Reading a nanobody interface on a bacterial VOC domain-containing protein

One lysine stands out on this target. It sits in a loop at the edge of the site, its positive charge exposed, beside a patch that is mostly greasy and aromatic. What should a binder place against the charge, and what against the grease? The target is a VOC domain-containing protein from Bacteria, and the binder is a nanobody, a single antibody domain that reaches its target mainly through three loops, CDR1, CDR2 and CDR3. Structures and binding outcomes alike are computed, not measured: each verdict reflects how favourably a structure prediction model judges the interface.

Target sequence: MNDEIKIKMYSFTLDCKDPHALAKFYAALLNWEAKVINEDWAYVLAPGKKQGQYPCLLFQRNPEFVPPVWPEEPGAQQQMAHLDFAVNDLEKAVQHAIQCGAKVSEKQFSDEWTVMFDPAGHPFCLCEMKSLIESDSFALL
Starting nanobody sequence: QVQLQESGGGLVQAGGSLRLSCAVSGINFDVAYLYWYRQAPGKQRELVAIIDEDGETEYADSAKGRFTISRDNTKNTVYLQMDNLKPEDTAVYYCNARVVLFEYWGQGTQVTVSS

Modelled complex:
């Protein structure tokens, strides 16, 4: 019991040239709160949550950041990870993301999700999952 | 470039009071969680008090009722008001700030309570 190992996801970090601007984008996208730590760091936190109660997105300044090329091309900078966001209405969510400053990828492979780029060039997906988003469960249906 | 500078320590008679201050620079103070720890000679460092970004506080049992942590976001400073001091409170007192995964320590200020 007392020697039980416990692991908790605390945050997911994205590199970018302007962490303050990127934090504002994700705050607008998610209706979360953007916070500044210093010149090199910012984060977004779900409303009503304290640090550590719910995973946050953390943004690290990297002046040499090079956006990934997606879909993947030989010799180009690959994405290493991406975020997936569940939405209740894909078409409305895509329009919302565009208004926040995202771009839609010209290449798409499904009618059930849309690949977007954030303002720093990170690919991310909006995934229509109405029954999951209306539940507190993380279980897939 | 983050700096935490404690002040206000010193020698005080038992039953007396001291106010410790910790000035913080290089980080957004408004979002920081602020802590006071102490370490007596030969003992482990122990938590004394916490104040979160919303001003909510928690205290170790040894500090309850005698110590008050507070923050002034206009001066980027956290305080520890220590009343009814006892010889057992003799220790180096450390300021600590945490924002998300980042943690910063001051160098400490000595508090000595004579009987």
């Amino acid at each position: 019991m007392n020697d039980e190992i416990k692991i908790k996801m605390y945050s997911f970090t994205l590199d970018c040239k302007d962490p303050h601007a990127l934090a504002k984008f994700y705050a607008a996208l998610l209706n979360w709160e953007a916070k500044v730590i210093n010149e090199d760091w910012a984060y977004v936190l779900a409303p009503g949550k304290k640090q550590g109660q719910y995973p946050c997105l953390l943004f690290q300044r990297n002046p040499e950041f090079v956006p990934p090329v997606w879909p993947e091309e030989p010799g180009a900078q690959q994405q290493m990870a991406h975020l997936d966001f569940a939405v209740n209405d894909l078409e409305k969510a895509v329009q919302h993301a565009i208004q926040c400053g995202a771009k839609v990828s010209e290449k798409q492979f499904s009618d059930e999700w849309t690949v977007m780029f954030d303002p720093a060039g990170h690919p991310f997906c909006l995934c229509e999952m109405k029954s999951l988003i209306e539940s507190d469960s993380f279980a897939l249906l | 470039q983050v700096q935490l500078q404690e002040s206000g320590g010193g020698l005080v008679q038992a039953g007396g009071s001291l106010r410790l201050s910790c000035a913080v620079s290089g980080i957004n103070f408004d979002v920081a969680y602020l802590y006071w720890y102490r370490q007596a000679p030969g003992k482990q460092r122990e938590l004394v008090a916490i104040i979160d970004e919303d001003g909510e506080t928690e205290y170790a049992d040894s500090a309850k009722g005698r110590f008050t942590i507070s923050r002034d976001n206009t001066k980027n400073t956290v305080y520890l008001q220590m009343d009814n001091l006892k010889p057992e409170d003799t220790a180096v007192y450390y300021c600590n700030a945490r924002v998300v995964l980042f943690e910063y320590w001051g160098q400490g200020t000595q508090v000595t309570v004579s009987s």

Residues are numbered sequentially along each chain, not by an antibody scheme. The lysine is K50 of the target. In the starting model, three binder acids from CDR2, D52, D54 and E56, form salt bridges with it. In CDR1, the side chain of N28 hydrogen-bonds to the backbone of target V36, while its backbone pairs with that of target I37. V31 lies against target K35, and its backbone hydrogen-bonds to target Q51. CDR3 supplies the grease: V99, V100, L101 and F102 cover target Y10, I37, W41 and Y43. At each step, one or more replacements are made in the current lead, which at first is this starting design.

1. Characterise the binding outcome of I to V at position 27 together with L to V at position 101. In the binder's CDR1, I27 only grazes target I37; in CDR3, L101 rests against target Y10. Prediction: essentially unchanged binding, so the current lead stays. V27 still grazes I37 and V101 still meets Y10. Probably the shorter valines remain greasy enough to do the same modest work.

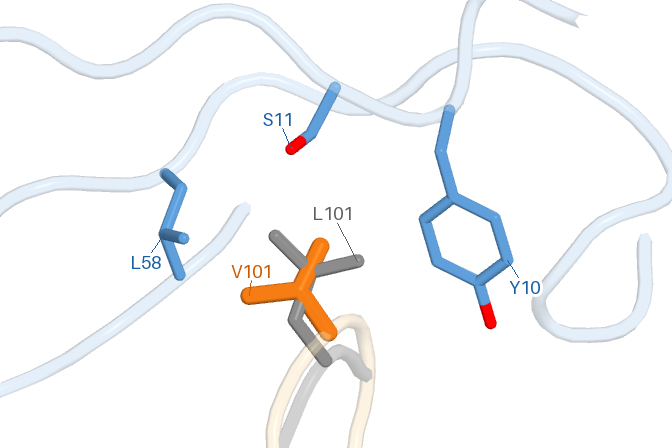
L to V at position 101 of the binder, old side chain gray and new one orange, with target residues Y10, S11 and L58 in blue. These views use one predicted model apiece and draw its polar contacts as dashes; only those that persist from model to model count as bonds in the text.

2. Does I to N at position 27 compromise binding relative to the current lead? This is a single replacement at the same CDR1 position, where the isoleucine has only light contact with target I37. Prediction: yes, it compromises it, and by a large margin; the current lead stays. The model no longer settles on a placement for N27, so there are no new contacts to trust. A likely reason is polarity: asparagine brings an amide to a spot beside a greasy isoleucine.

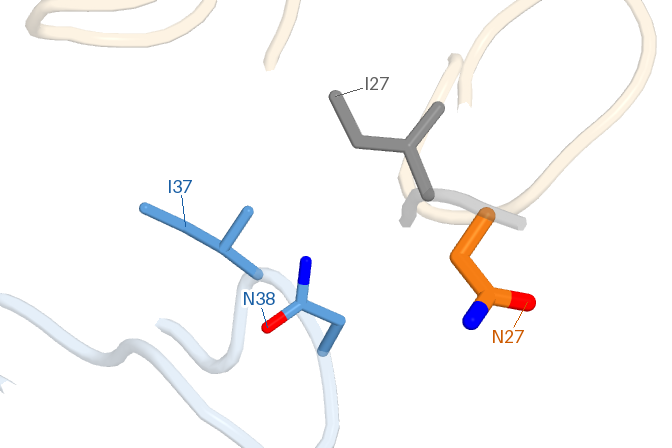
I to N at position 27 of the binder, near target residues I37 and N38.

3. What's the likely effect of G to N at position 26, Y to V at position 33 and D to A at position 54, made together? G26 lightly touches target N38. The side chain of Y33 hydrogen-bonds to the backbone of target Q51 and lies against that residue. D54 is one of the three acids on target K50. Prediction: likely no real change, and the current lead stays. N26 keeps the light touch on N38, V33 merely brushes Q51, and A54 has no steady contact. Perhaps the remaining acids, D52 and E56, supply enough negative charge for K50, though three simultaneous replacements could also offset one another.

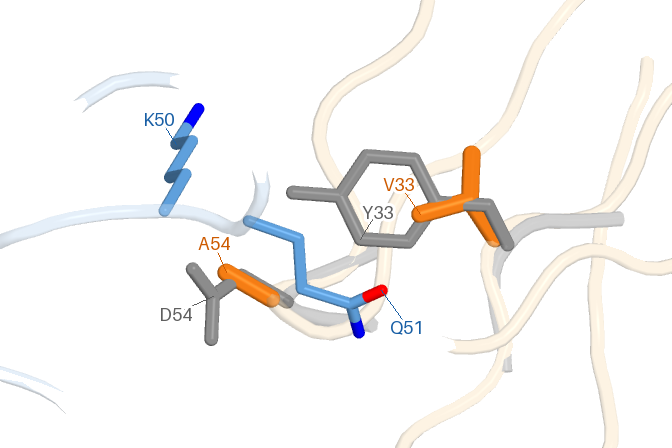
Y to V at position 33 and D to A at position 54 of the binder, with target residues K50 and Q51.

4. Characterise the binding outcome of G to S at position 26 with L to N at position 101. G26 again has its light touch on target N38, and L101 its greasy contact with target Y10. Prediction: impaired binding, a plain loss, so the current lead stays. S26 touches N38 much as before. N101 still lies against Y10 and even gains a hydrogen bond to target S11. That extra bond does not rescue the pair. The polar amide may suit the ring of Y10 less well than leucine does, but the share owed to G26S is not isolated.

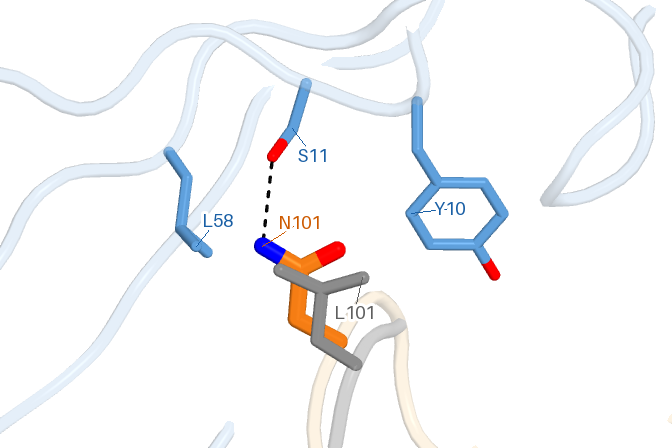
L to N at position 101 of the binder, with target residues Y10, S11 and L58.

5. Does Y to T at position 33 compromise binding relative to the current lead? Now the CDR1 tyrosine changes alone, putting at stake its side-chain hydrogen bond to the backbone of target Q51 and its contact with that residue. Prediction: no, it matches it, and the current lead stays. T33 makes no steady contact with the target at all, while binder V100 picks up a contact with target L58. The tyrosine's visible contacts therefore seem to count for little here, or the small greasy gain at V100 makes up for them.

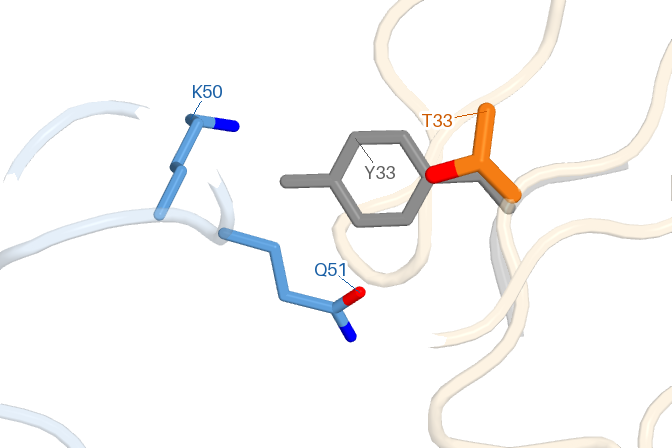
Y to T at position 33 of the binder, with target residues K50 and Q51.

6. What's the likely effect of V to L at position 31, D to T at position 52 and V to L at position 99? V31 lies against target K35 and hydrogen-bonds through its backbone to Q51. D52 forms a salt bridge with K50. V99, in CDR3, covers I37. Prediction: likely a large loss in binding; the current lead stays. None of the three new residues has a reliable placement. Losing the negative charge of D52 opposite K50 is one plausible cost, but the three replacements cannot be separated.

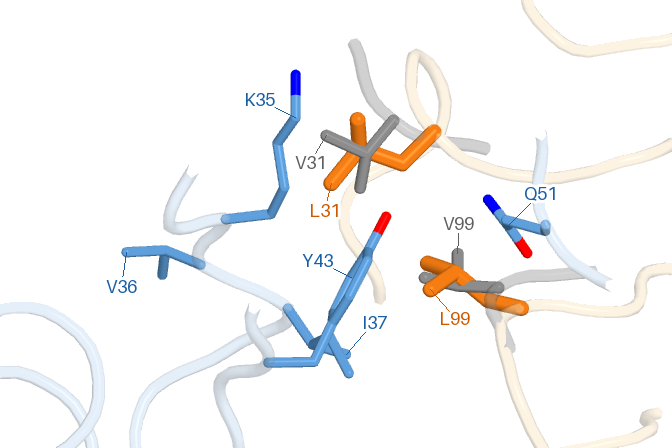
V to L at positions 31 and 99 of the binder, with target residues K35, V36, I37, Y43 and Q51.

7. Characterise the binding outcome of E to Y at position 56 with F to Y at position 102. E56 is another of the acids paired with target K50, and F102 covers target I37 and W41 from CDR3. Prediction: severely impaired binding, so the current lead stays. The model gives neither tyrosine a dependable position. The added hydroxyl at 102 may sit poorly in a greasy patch, though the lost charge at 56 could matter as much, and nothing here tells them apart.

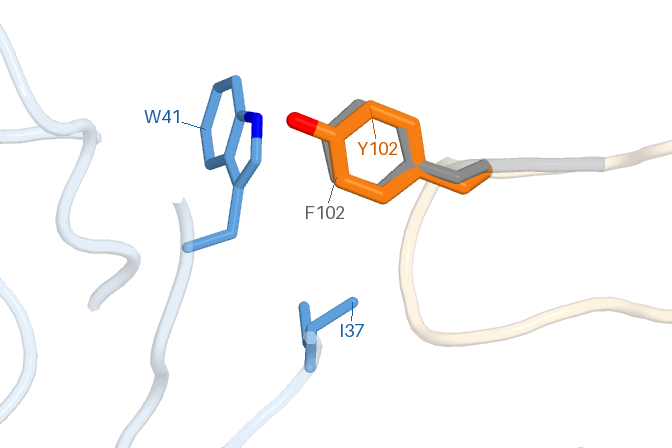
F to Y at position 102 of the binder, with target residues I37 and W41.

8. Does V to F at position 31 with Y to M at position 33 compromise binding relative to the current lead? V31 has its contact with target K35 and its backbone hydrogen bond to Q51; Y33 meets the same Q51 through its side chain. Prediction: yes, it compromises it heavily, and the current lead stays. Neither new side chain is placed with confidence. Phenylalanine is much larger than valine and may not fit in its place, but the part played by methionine remains open.

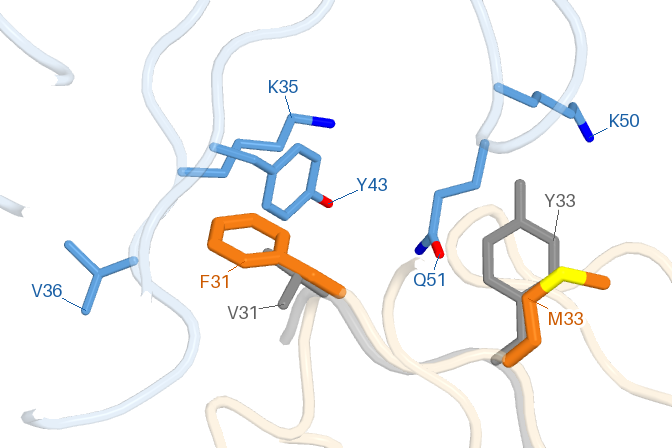
V to F at position 31 and Y to M at position 33 of the binder, with target residues K35, V36, Y43, K50 and Q51.

9. What's the likely effect of I to L at position 27, Y to N at position 33 and F to L at position 102? I27 grazes target I37, Y33 bonds to the backbone of Q51, and F102 covers I37 and W41. Prediction: likely a gain in binding, a plain one, and all three replacements pass into the current lead. L27 lightly touches I37 and N38, N33 only brushes Q51, and L102 still covers I37 and W41. Elsewhere, the backbone of G26 now hydrogen-bonds to N38, V99 reaches Y43 and V100 reaches C56. These added contacts are a likely source of the gain, but no single replacement can claim it.

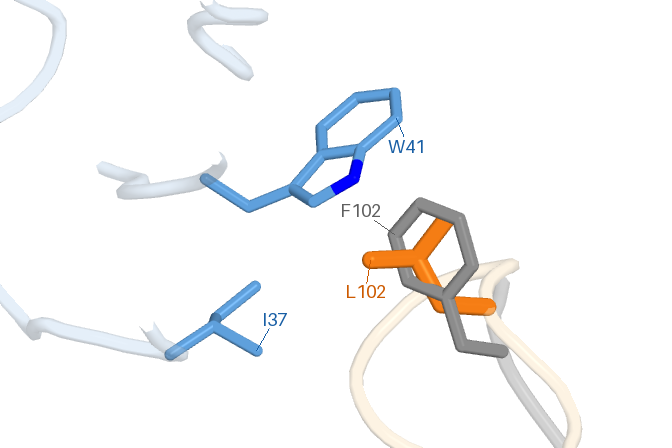
F to L at position 102 of the binder, with target residues I37 and W41.

10. Characterise the binding outcome of V to G at position 31, D to E at position 52 and V to P at position 100. V31 and D52 hold their places at target K35, Q51 and K50. V100 lies among Y10, Y43 and C56, with a backbone hydrogen bond to Q51. Prediction: severely impaired binding; the current lead stays. No new residue has a trustworthy position. Proline restricts the backbone just where V100 uses its own to bond with Q51, which may be part of the trouble, but the other two replacements are not cleared.

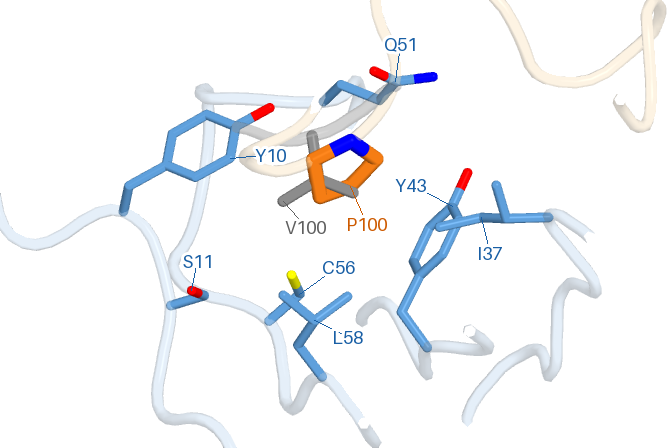
V to P at position 100 of the binder, with target residues Y10, S11, I37, Y43, Q51, C56 and L58.

11. Does L to P at position 27 with N to H at position 28 compromise binding relative to the current lead? L27 lightly touches target I37 and N38. N28 does more: its side chain bonds to the backbone of V36, its backbone pairs with that of I37, and it lies against I37. Prediction: yes, it compromises it, by a large margin, so the current lead stays. The new pair has no settled placement. A rigid proline right beside N28 may disturb the backbone pairing with I37, though the histidine could be equally to blame.

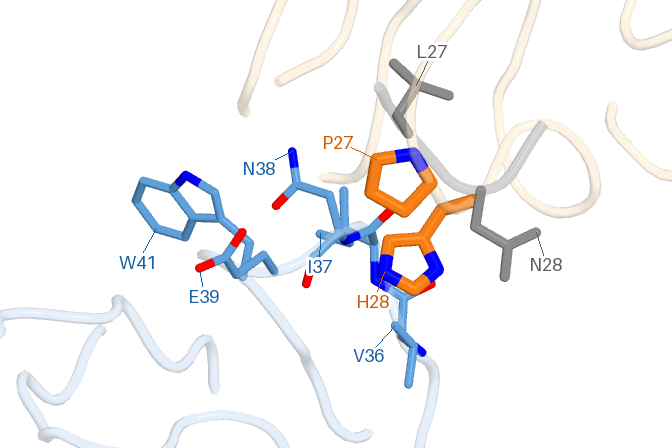
L to P at position 27 and N to H at position 28 of the binder, laid onto the earlier design's pose, with target residues V36, I37, N38, E39 and W41.

12. What's the likely effect of L to I at position 27, E to D at position 53 and V to I at position 100? L27 has its light touch on target I37 and N38, E53 skims Y43 and Q51 from CDR2, and V100 sits among Y10, Y43 and C56 with its backbone bond to Q51. Prediction: likely no real change, and the current lead stays. I27 now rests firmly on I37, D53 skims only Q51, and I100 keeps every contact of V100 while also lying against Q51. Each replacement preserves the greasy or acidic character of its position, which probably explains the even result.

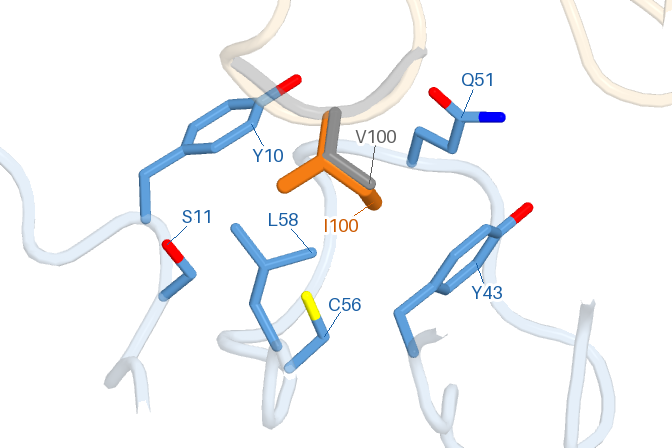
V to I at position 100 of the binder, with target residues Y10, S11, Y43, Q51, C56 and L58.

13. Characterise the binding outcome of L to I at position 101, made alone. The leucine rests against target Y10 and nothing else. Prediction: improved binding, plainly so, and I101 joins the current lead. The isoleucine keeps Y10 and adds target L58. The two side chains are equally greasy and equal in size but differently branched, so the extra greasy contact is the likely reason.

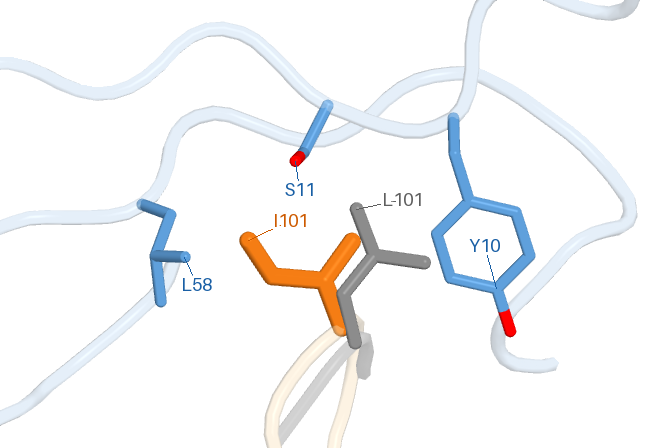
L to I at position 101 of the binder, with target residues Y10, S11 and L58.

14. Does A to L at position 32 with E to S at position 103 compromise binding relative to the current lead? Neither A32 in CDR1 nor E103 in CDR3 has a steady contact with the target. Prediction: no, it's an improvement, a plain one, and both replacements enter the current lead. Yet L32 and S103 do not touch the target steadily either. The contacts leave this gain unexplained, and the pair is not separated.

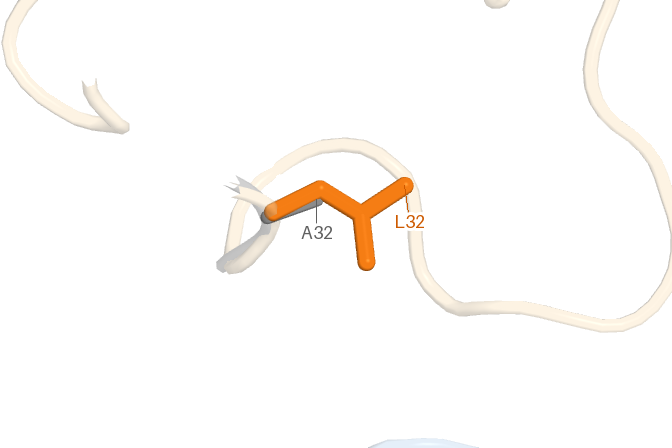
A to L at position 32 of the binder, where no target residue is close enough to be drawn.

15. What's the likely effect of G to Y at position 26, N to T at position 33 and L to F at position 102? The backbone of G26 hydrogen-bonds to target N38, N33 brushes Q51, and L102 covers I37 and W41. Prediction: likely a loss in binding, a plain one, so the current lead stays. F102 keeps I37 and W41 and adds L58, but Y26 only grazes N38, T33 has no steady contact, and V100 loses C56. The missing hydrogen bond at 26 may contribute, though the three replacements share the blame.

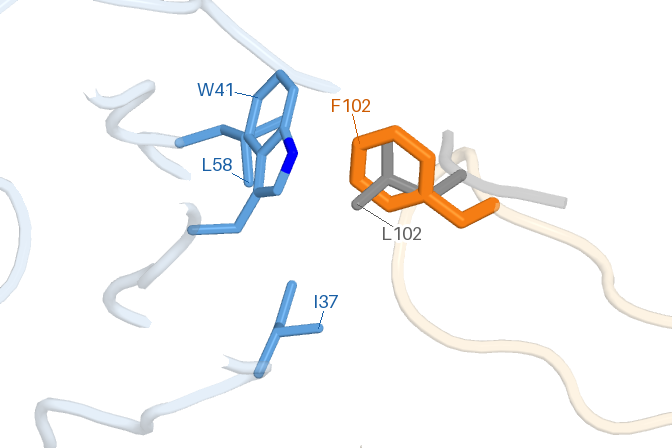
L to F at position 102 of the binder, with target residues I37, W41 and L58.

The overall best is therefore the lead that emerges from step 14. It differs from the start by L27, L32, N33, I101, L102 and S103, and is predicted to bind far better, with moderate confidence in its interface. In its model, D52 and D54 hold K50, while E53 forms a salt bridge with K35 and a hydrogen bond to Q51.

Final nanobody sequence: QVQLQESGGGLVQAGGSLRLSCAVSGLNFDVLNLYWYRQAPGKQRELVAIIDEDGETEYADSAKGRFTISRDNTKNTVYLQMDNLKPEDTAVYYCNARVVILSYWGQGTQVTVSS

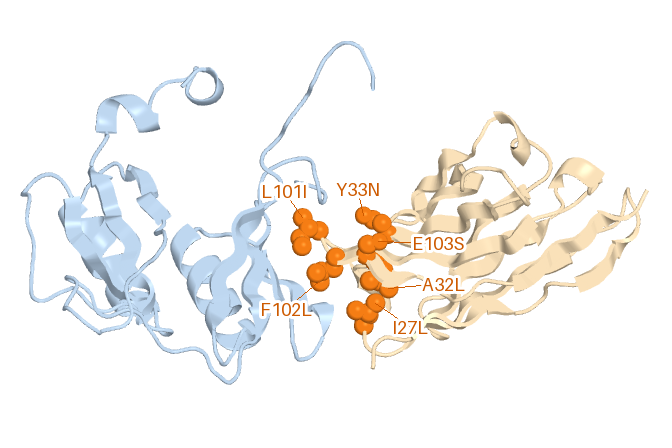
The whole final complex, target pale blue and binder pale orange, with the side chains that differ from the start shown as orange spheres.

What, then, does this target want from a binder? The predictions favor acids in CDR2 opposite K50 and K35. D54 appears dispensable in one mixed step, while changes at D52 and E56 occur only within steps that fail badly, so keeping them is the cautious choice.

In CDR1, position 27 favors a greasy side chain: valine, leucine and isoleucine all appear in steps that hold or gain, whereas asparagine alone is very costly. N28 and V31 carry central contacts and are best kept, though their replacements are never tested singly. Position 33 is tolerant, since threonine alone changes nothing. Glycine at 26 is a sensible default, with the evidence against larger residues still mixed.

In CDR3, positions 99 to 102 favor greasy side chains against Y10, I37, W41, Y43 and L58. Isoleucine at 101 has the clearest support; valine or isoleucine suits 100, and leucine suits 102 within the best design. Proline at 100, tyrosine at 102 and asparagine at 101 are best avoided, with the caution that each comes with other replacements. And positions 32 and 103 leave a last lesson: a predicted gain can come from residues that never steadily touch the target.